Tuning a minibinder against a DinB family protein

The starting design was a 75-residue minibinder with three helices and a tail, modelled against a DinB family protein. All structures and all verdicts on binding here came from computation rather than measurement.

Target sequence: MPIALYHIFNDMIAQAISEYEETTQQLLRLLSKFTLAQFNQVPFEGSWTAGQLAEHVLKSQSSIGELFGGGARPANRKPDEKREEIKSVFLDFTIKMQSPEFVVPSDGAKDKDTLLQQLEATRGKVTQAAAAYDYTYECIGFELPGSGPYTRIEWLYFIIYHTQRHVHQLRNIYHKLCLV

Starting binder: SDEEYEAELKYLKESKERYLARASPEVREYIEQMTALAIEGLRKFYKDGDEEALREAFRKIVLLYSGDGAFFFLQ

Folding the sequences together gives this model.
């Protein structure tokens, strides 16, 4: 790898980790503003609670986080080539999200302190993986139909933009339940 | 081209079979749905020249995958 390309990719990876950290901190700070009762209150018909949303984000980051330590191979393409495609899906808030009934989070009340601790722990694990693995490599453990395999950095952007979409959703829940 | 279409279609079908061989029962439904969306989008793109149908299929696949059940199929 040419020295100039090496520096460009290291800067890209560091910037993505900073964005992941900032995004997850925004999520945690906003969740912390809910009382336990508000955390488990349905804000309107058909909506997840803040607790269900937190559980969903935890599951998504934990699951994709396992790909970072899995099998991978050198990419024969620009490592972040598919970033903008991923971003365009998650950050288009004009798309209405309807959860199919089979993907509804569990119905029970969520333990706020436990979920926040688990999200913080997951944040630490994802950040640590960036030091241990080459994020320019393609993950071979899974690919979405029609997209081809994603690199580790592209899966990182996947959880960044997925979390940002849910932070946007959580802000709307907060305004509905916690502000006038 | 017809050759590109057939190659991509074959790849989608083979990928589906690889993931179904590893999938729990819950995950199988997601793999079937995501692959069906990809195949229909691909058909509209190559047969009708409909680029937006392909982008919409991709959006649906990503949103379906990011649902609760799909994140857990890799065990």
């Amino acid at each position: 790898m040419p020295i100039a390309l090496y520096h460009i990719f290291n800067d890209m990876i560091a910037q993505a980790i900073s964005e992941y950290e900032e995004t997850t901190q925004q999520l945690l700070r906003l969740l912390s503003k809910f009382t336990l009762a508000q955390f488990n209150q349905v804000p309107f018909e058909g909506s997840w609670t803040a607790g269900q949303l937190a559980e969903h984000v935890l599951k998504s980051q934990s699951s994709i986080g396992e790909l970072f330590g899995g099998g991978a191979r050198p990419a024969n393409r620009k490592p972040d080539e598919k970033r903008e495609e991923i971003k365009s899906v998650f950050l288009d808030f004009t798309i209405k999200m309807q959860s199919p009934e089979f993907v509804v989070p569990s119905d029970g009340a969520k333990d706020k302190d436990t979920l926040l601790q688990q999200l913080e722990a997951t944040r630490g694990k994802v950040t640590q993986a960036a030091a241990a693995y080459d994020y320019t490599y393609e993950c071979i453990g899974f690919e979405l139909p029609g997209s081809g395999p994603y690199t580790r950095i592209e899966w990182l952007y996947f959880i960044i933009y997925h979390t940002q979409r849910h932070v946007h959703q959580l802000r709307n829940i907060y305004h509905k339940l916690c502000l006038v | 081209s017809d050759e590109e279409y057939e190659a991509e279609l074959k790849y989608l079908k083979e990928s589906k079979e690889r993931y179904l061989a590893r999938a729990s029962p819950e995950v199988r439904e997601y793999i079937e749905q995501m692959t069906a969306l990809a195949i229909e989008g691909l058909r509209k793109f190559y047969k009708d020249g409909d680029e937006e149908a392909l982008r919409e299929a991709f959006r649906k696949i990503v949103l379906l995958y990011s649902g609760d059940g799909a994140f857990f199929f890799l065990q």

The binder's first two helices lay against the target loop running from Phe142 to Pro145, with binder Tyr30 reaching target Phe102 and Val103. Its third helix met a largely hydrophobic surface that included target Val89, Phe90, Trp155 and Phe158, and its tail extended toward target Ser60, Ile64 and Leu67. Each step mutated the running best binder and was compared with it.

Leu63Ile was predicted to impair binding severely. In the third helix, the leucine had rested against target Val89 and Met97, whereas the variant could not be docked reliably. Isoleucine is equally hydrophobic but branches next to the backbone, so shape or helix preference probably mattered. The starting design stayed in place.

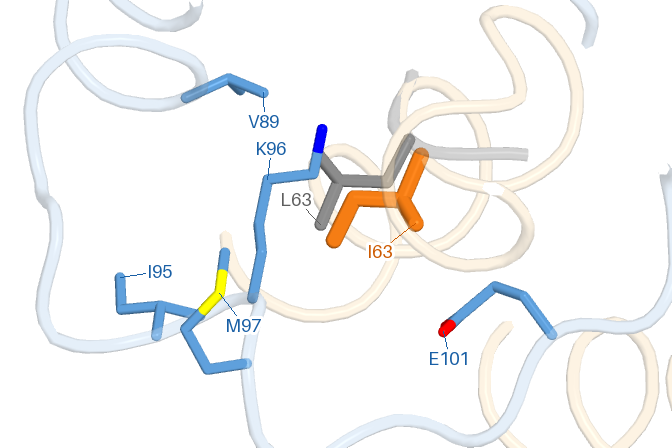
Leu63Ile near target Val89, Ile95 and Met97, with the old side chain gray, the new one orange and target residues blue. Dashes in these pictures mark polar contacts in a single prediction; the text goes by what most predictions agree on, which may be fewer bonds.

Leu12Ile + Ile61Arg + Phe72Met was predicted to weaken binding greatly and was dropped. Binder Leu12 and Ile61 had both touched target Pro145, with Ile61 also meeting Leu144, while Phe72 had no stable partner. No dependable pose emerged. A charge in that nonpolar contact is a plausible cause, although the mutations were not separated.

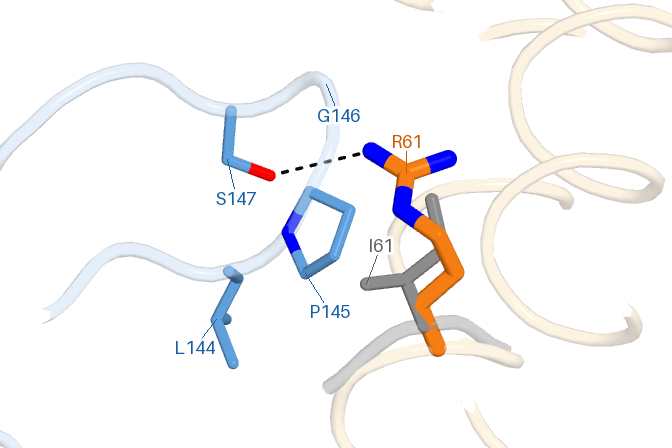
Ile61Arg beside target Leu144, Pro145, Gly146 and Ser147.

Tyr19Phe + Phe58Tyr + Leu74Phe also brought a large predicted loss and was discarded. Binder Tyr19 had leaned on target Phe142 and hydrogen bonded to the backbone of Glu143. Binder Phe58 had covered target Glu85, Val89 and Ser147, and binder Leu74 had met Leu67 and Phe142. Losing the Tyr19 hydroxyl may have hurt, but the variant's placement was too uncertain to tell.

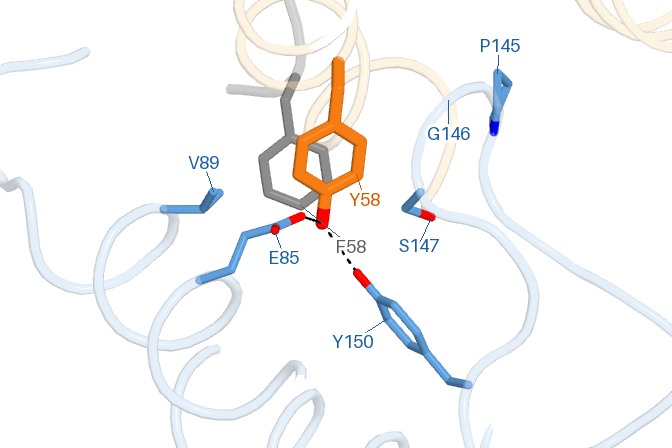
Phe58Tyr near target Glu85, Val89 and Ser147.

Phe71Met sharply impaired predicted binding and was not kept. The ring, in the binder's tail, had nestled among target Ser60, Ser63, Ile64 and Phe158. With methionine the binder found no convincing position, suggesting that a flexible chain could not replace a broad, rigid ring as the tail's anchor.

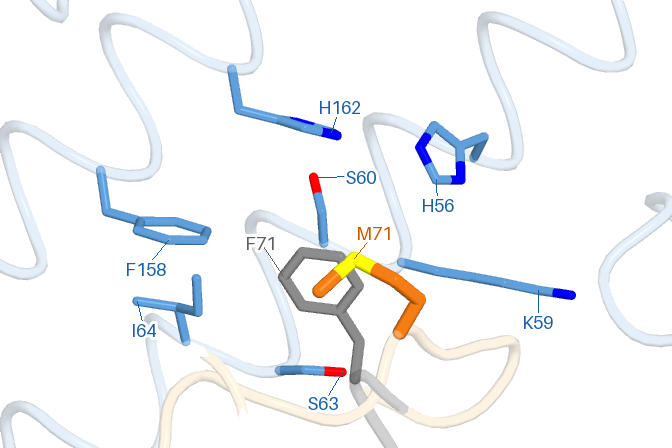
Phe71Met laid onto the earlier design's pose, among target Ser60, Ser63, Ile64 and Phe158.

Tyr65Phe was predicted to improve binding and became the running best. This third-helix tyrosine had sat among target Phe142, Leu144, Trp155 and Phe158. Phenylalanine kept those neighbors and added Ile64, which in turn exchanged its contact with binder Phe71 for one with Leu74. Burying a hydroxyl without a partner costs energy, so removing it probably suited this oily pocket.

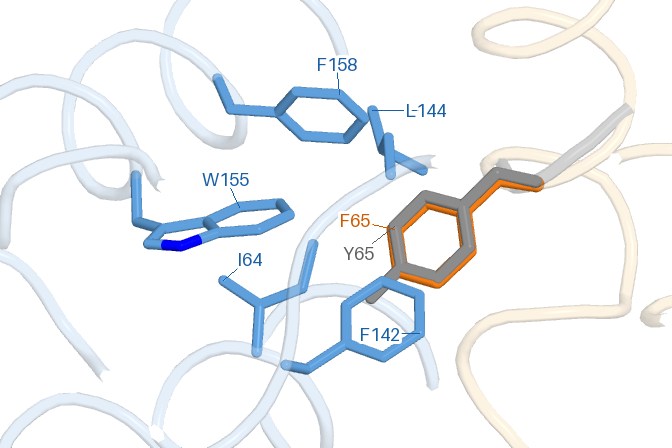
Tyr65Phe among target Ile64, Phe142, Leu144, Trp155 and Phe158.

Phe58Val was expected to impair binding badly and was rejected. Where the ring had spanned target Glu85, Val89 and Ser147, valine left no trustworthy model of the complex. It may have been too short to bridge that gap, and it is also a poorer helix former.

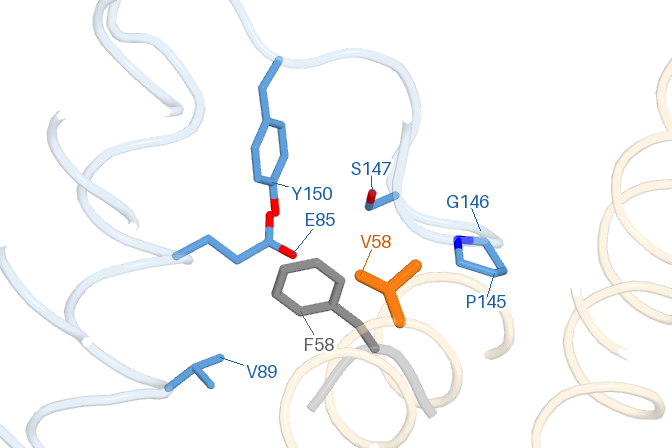
Phe58Val near target Glu85, Val89 and Ser147.

Ser1Gly left predicted binding essentially unchanged. Neither residue made lasting contact with the target from the binder's amino terminus, and the running best kept its serine.

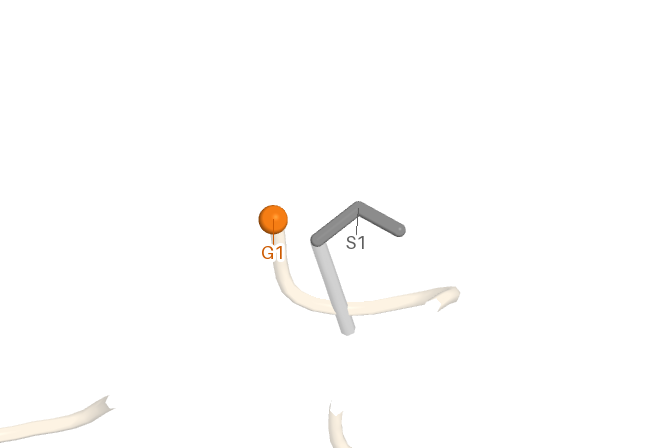
Ser1Gly, with no target residue close enough to be drawn.

Phe58Arg + Asp68Phe + Gln75Asn was predicted to improve binding, and all three were carried forward. Binder Arg58 traded the ring's packing for a hydrogen bond to the backbone of target Gly146. Binder Asp68, originally paired with target Lys59 but by now against Val103, became a phenylalanine that only grazed His56. Position 75 stayed free. Binder Ile61 picked up contact with target Pro145, while binder Arg59 lost Ile95 and Leu74 lost Ser63 and Ile64. Arginine's reach and polar tip may suit this edge of the site, but the gain belonged to the set.

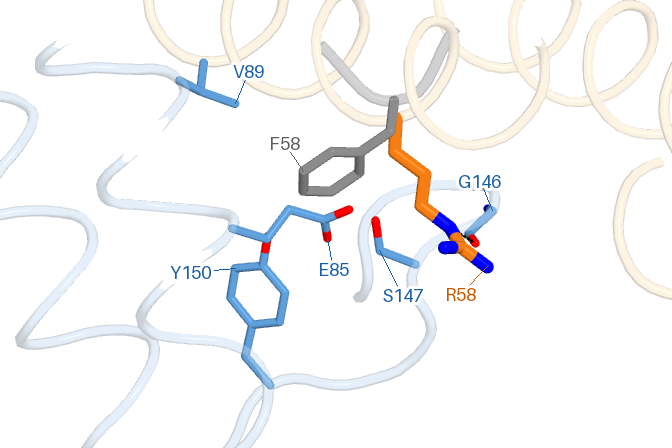
Phe58Arg near target Glu85, Val89, Gly146 and Ser147.

Leu12Phe + Ser66Val + Gly69His caused a steep fall in predicted binding and was set aside. Binder Leu12 had touched target Pro145. Binder Ser66 had lain against Phe90, its backbone hydrogen bonding to target His56 and His162, and binder Gly69 had made a backbone-to-backbone bond with Ser60. Larger side chains may have crowded this close approach, though no reliable pose was available to show it.

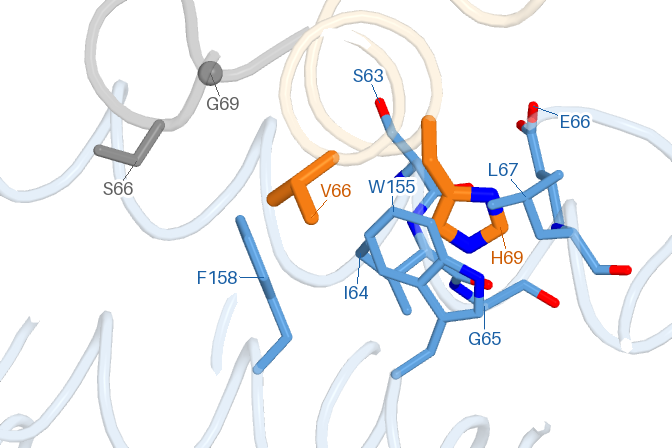
Ser66Val and Gly69His laid onto the earlier design's pose, with target Ser63, Ile64, Leu67, Trp155 and Phe158.

Arg58His + Phe65Leu + Ala70Phe was predicted to impair binding heavily and was not adopted. Binder His58 replaced the bond to target Gly146 with bonds to Glu85 and Ser147, and Leu65 kept the phenylalanine's neighbors. Position 70, which had only brushed target Lys59 and Ser63, now met Trp155 and Phe158, while binder Ile61 lost Pro145. These contacts did not explain so large a loss, but leucine may have filled the pocket less well.

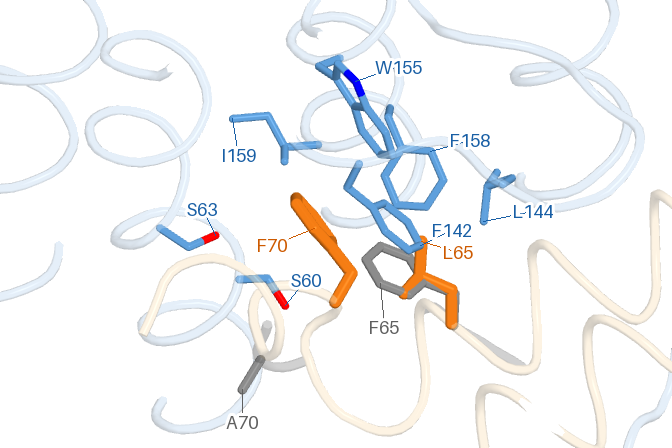
Phe65Leu and Ala70Phe near target Phe142, Leu144, Trp155 and Phe158.

For Glu29Ser + Arg58His + Phe72Leu, predicted binding was again much worse, and the running best stood. Binder Glu29 had touched target Phe102, Arg58 had bonded to Gly146, and Phe72 had by then settled against Phe142. The variant had no well-defined pose. Every replacement was smaller, so lost reach is a possible reason.

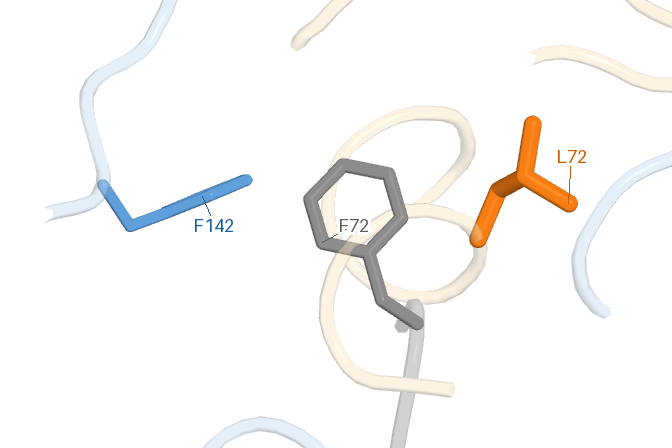
Phe72Leu beside target Phe142.

Leu12Arg + Phe65Leu + Phe73Arg was predicted to impair binding strongly and went no further. Binder Arg12 held on to target Pro145 and added Gly146, which binder Arg58 now also rested against. Leu65 stayed in its pocket, but Arg73 gave up the tail's contact with target Leu67. The loss of aromatic surface at 65, 73 or both may have been responsible.

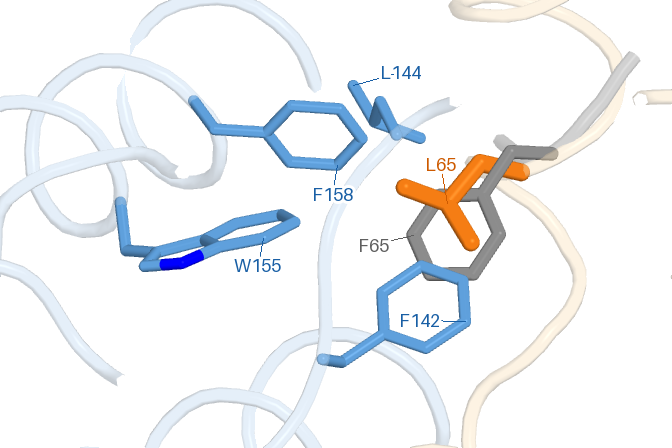
Phe65Leu among target Phe142, Leu144, Trp155 and Phe158.

Gln33Lys + Ser66Thr + Leu74Ile markedly reduced predicted binding and was abandoned. Binder Gln33 had touched target Phe102, Ser66 had sat by His56, Phe90 and His162, and Leu74 no longer had a steady partner. The variant could not be placed with confidence. Threonine, like valine earlier, put a branch at position 66, hinting at limited room, although neither was tested alone.

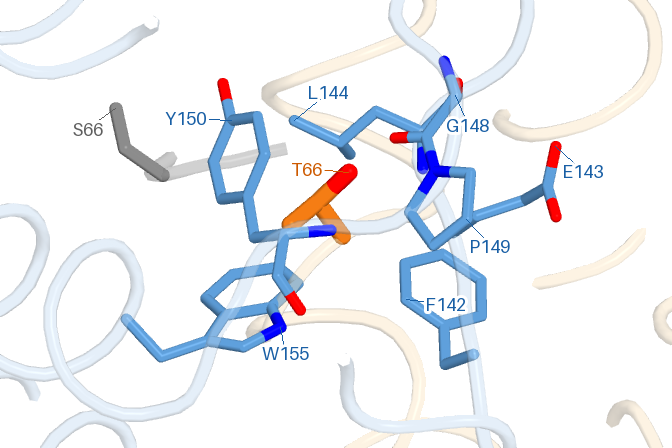
Ser66Thr laid onto the earlier design's pose, with target Phe142, Leu144, Tyr150 and Trp155.

Tyr19Gln + Thr35Arg + Phe65Leu gave a large predicted impairment, leaving the running best as it was. Binder Gln19 preserved the contacts with target Phe142 and Glu143, position 35 still only skimmed Pro145, and Leu65 kept its partners. Binder Arg18 even gained a salt bridge to target Glu143. The contacts offered no explanation, but every variant containing Phe65Leu had fared much worse, casting suspicion on it without isolating it.

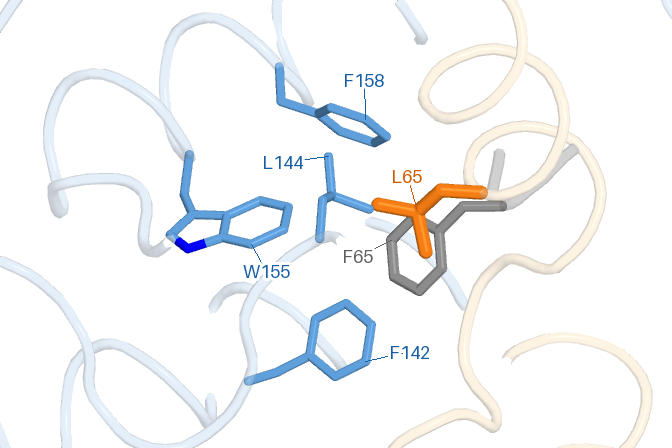
Phe65Leu with target Phe142, Leu144, Trp155 and Phe158.

Ser15Lys + Gln33Arg + Leu37Ile was predicted to improve binding and became the running best. In the first helix, Lys15 formed a salt bridge with target Glu143 where serine had made no steady contact. In the second, Arg33 kept target Phe102 and added a salt bridge to Glu101, while position 37 remained off the interface. Binder Arg58 swapped its hydrogen bond for packing against target Gly146 and Ser147. Charge pairing probably helped, though no single mutation could be credited.

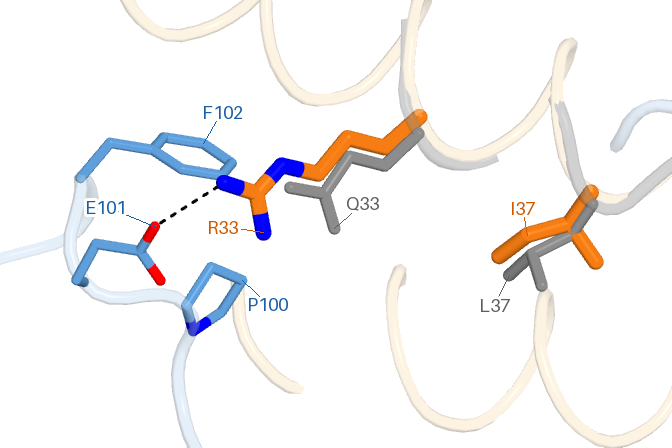
Gln33Arg and Leu37Ile near target Pro100, Glu101 and Phe102.

The best design overall carried Ser15Lys + Gln33Arg + Leu37Ile + Phe58Arg + Tyr65Phe + Asp68Phe + Gln75Asn. It was predicted to bind far better than the start, with a confidently modelled interface in which binder Arg58 also formed a salt bridge with target Glu85.

Final binder: SDEEYEAELKYLKEKKERYLARASPEVREYIERMTAIAIEGLRKFYKDGDEEALREARRKIVLLFSGFGAFFFLN

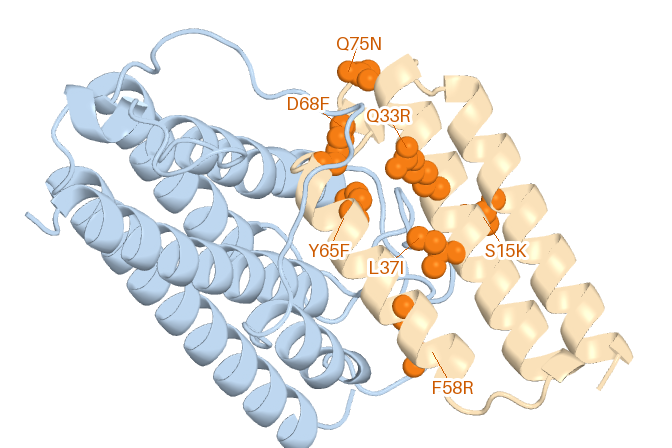
The whole final complex, with the target pale blue, the binder pale orange and side chains that differ from the start as orange spheres.

For this target, the predictions favored a hydrophobic center with positive charges around its rim. The clearest preferences, from single mutations, were for phenylalanine at binder position 65 against target Phe142, Leu144, Trp155 and Phe158, leucine at 63 against Val89, and phenylalanine at 71 by Ser63 and Ile64. The best model also used nonpolar binder residues 12, 34, 38 and 61 around target Pro145, Val62 against Val89 and Phe90, tyrosines 11 and 19 bonded to Glu143, and rings at 72 and 73 against Phe142 and Leu67. Long basic side chains at 15, 33 and 58, facing target Glu143, Glu101 and Glu85, were favored as parts of combinations.

The predictions argued against isoleucine at binder position 63, methionine at 71, valine at 58 and a hydroxyl on the ring at 65. Less certainly, since these were only tried alongside other mutations, they disfavored leucine at 65, histidine at 58, charge at 61 or 73, and added bulk at Ser66 and Gly69, where the binder's own backbone met the target.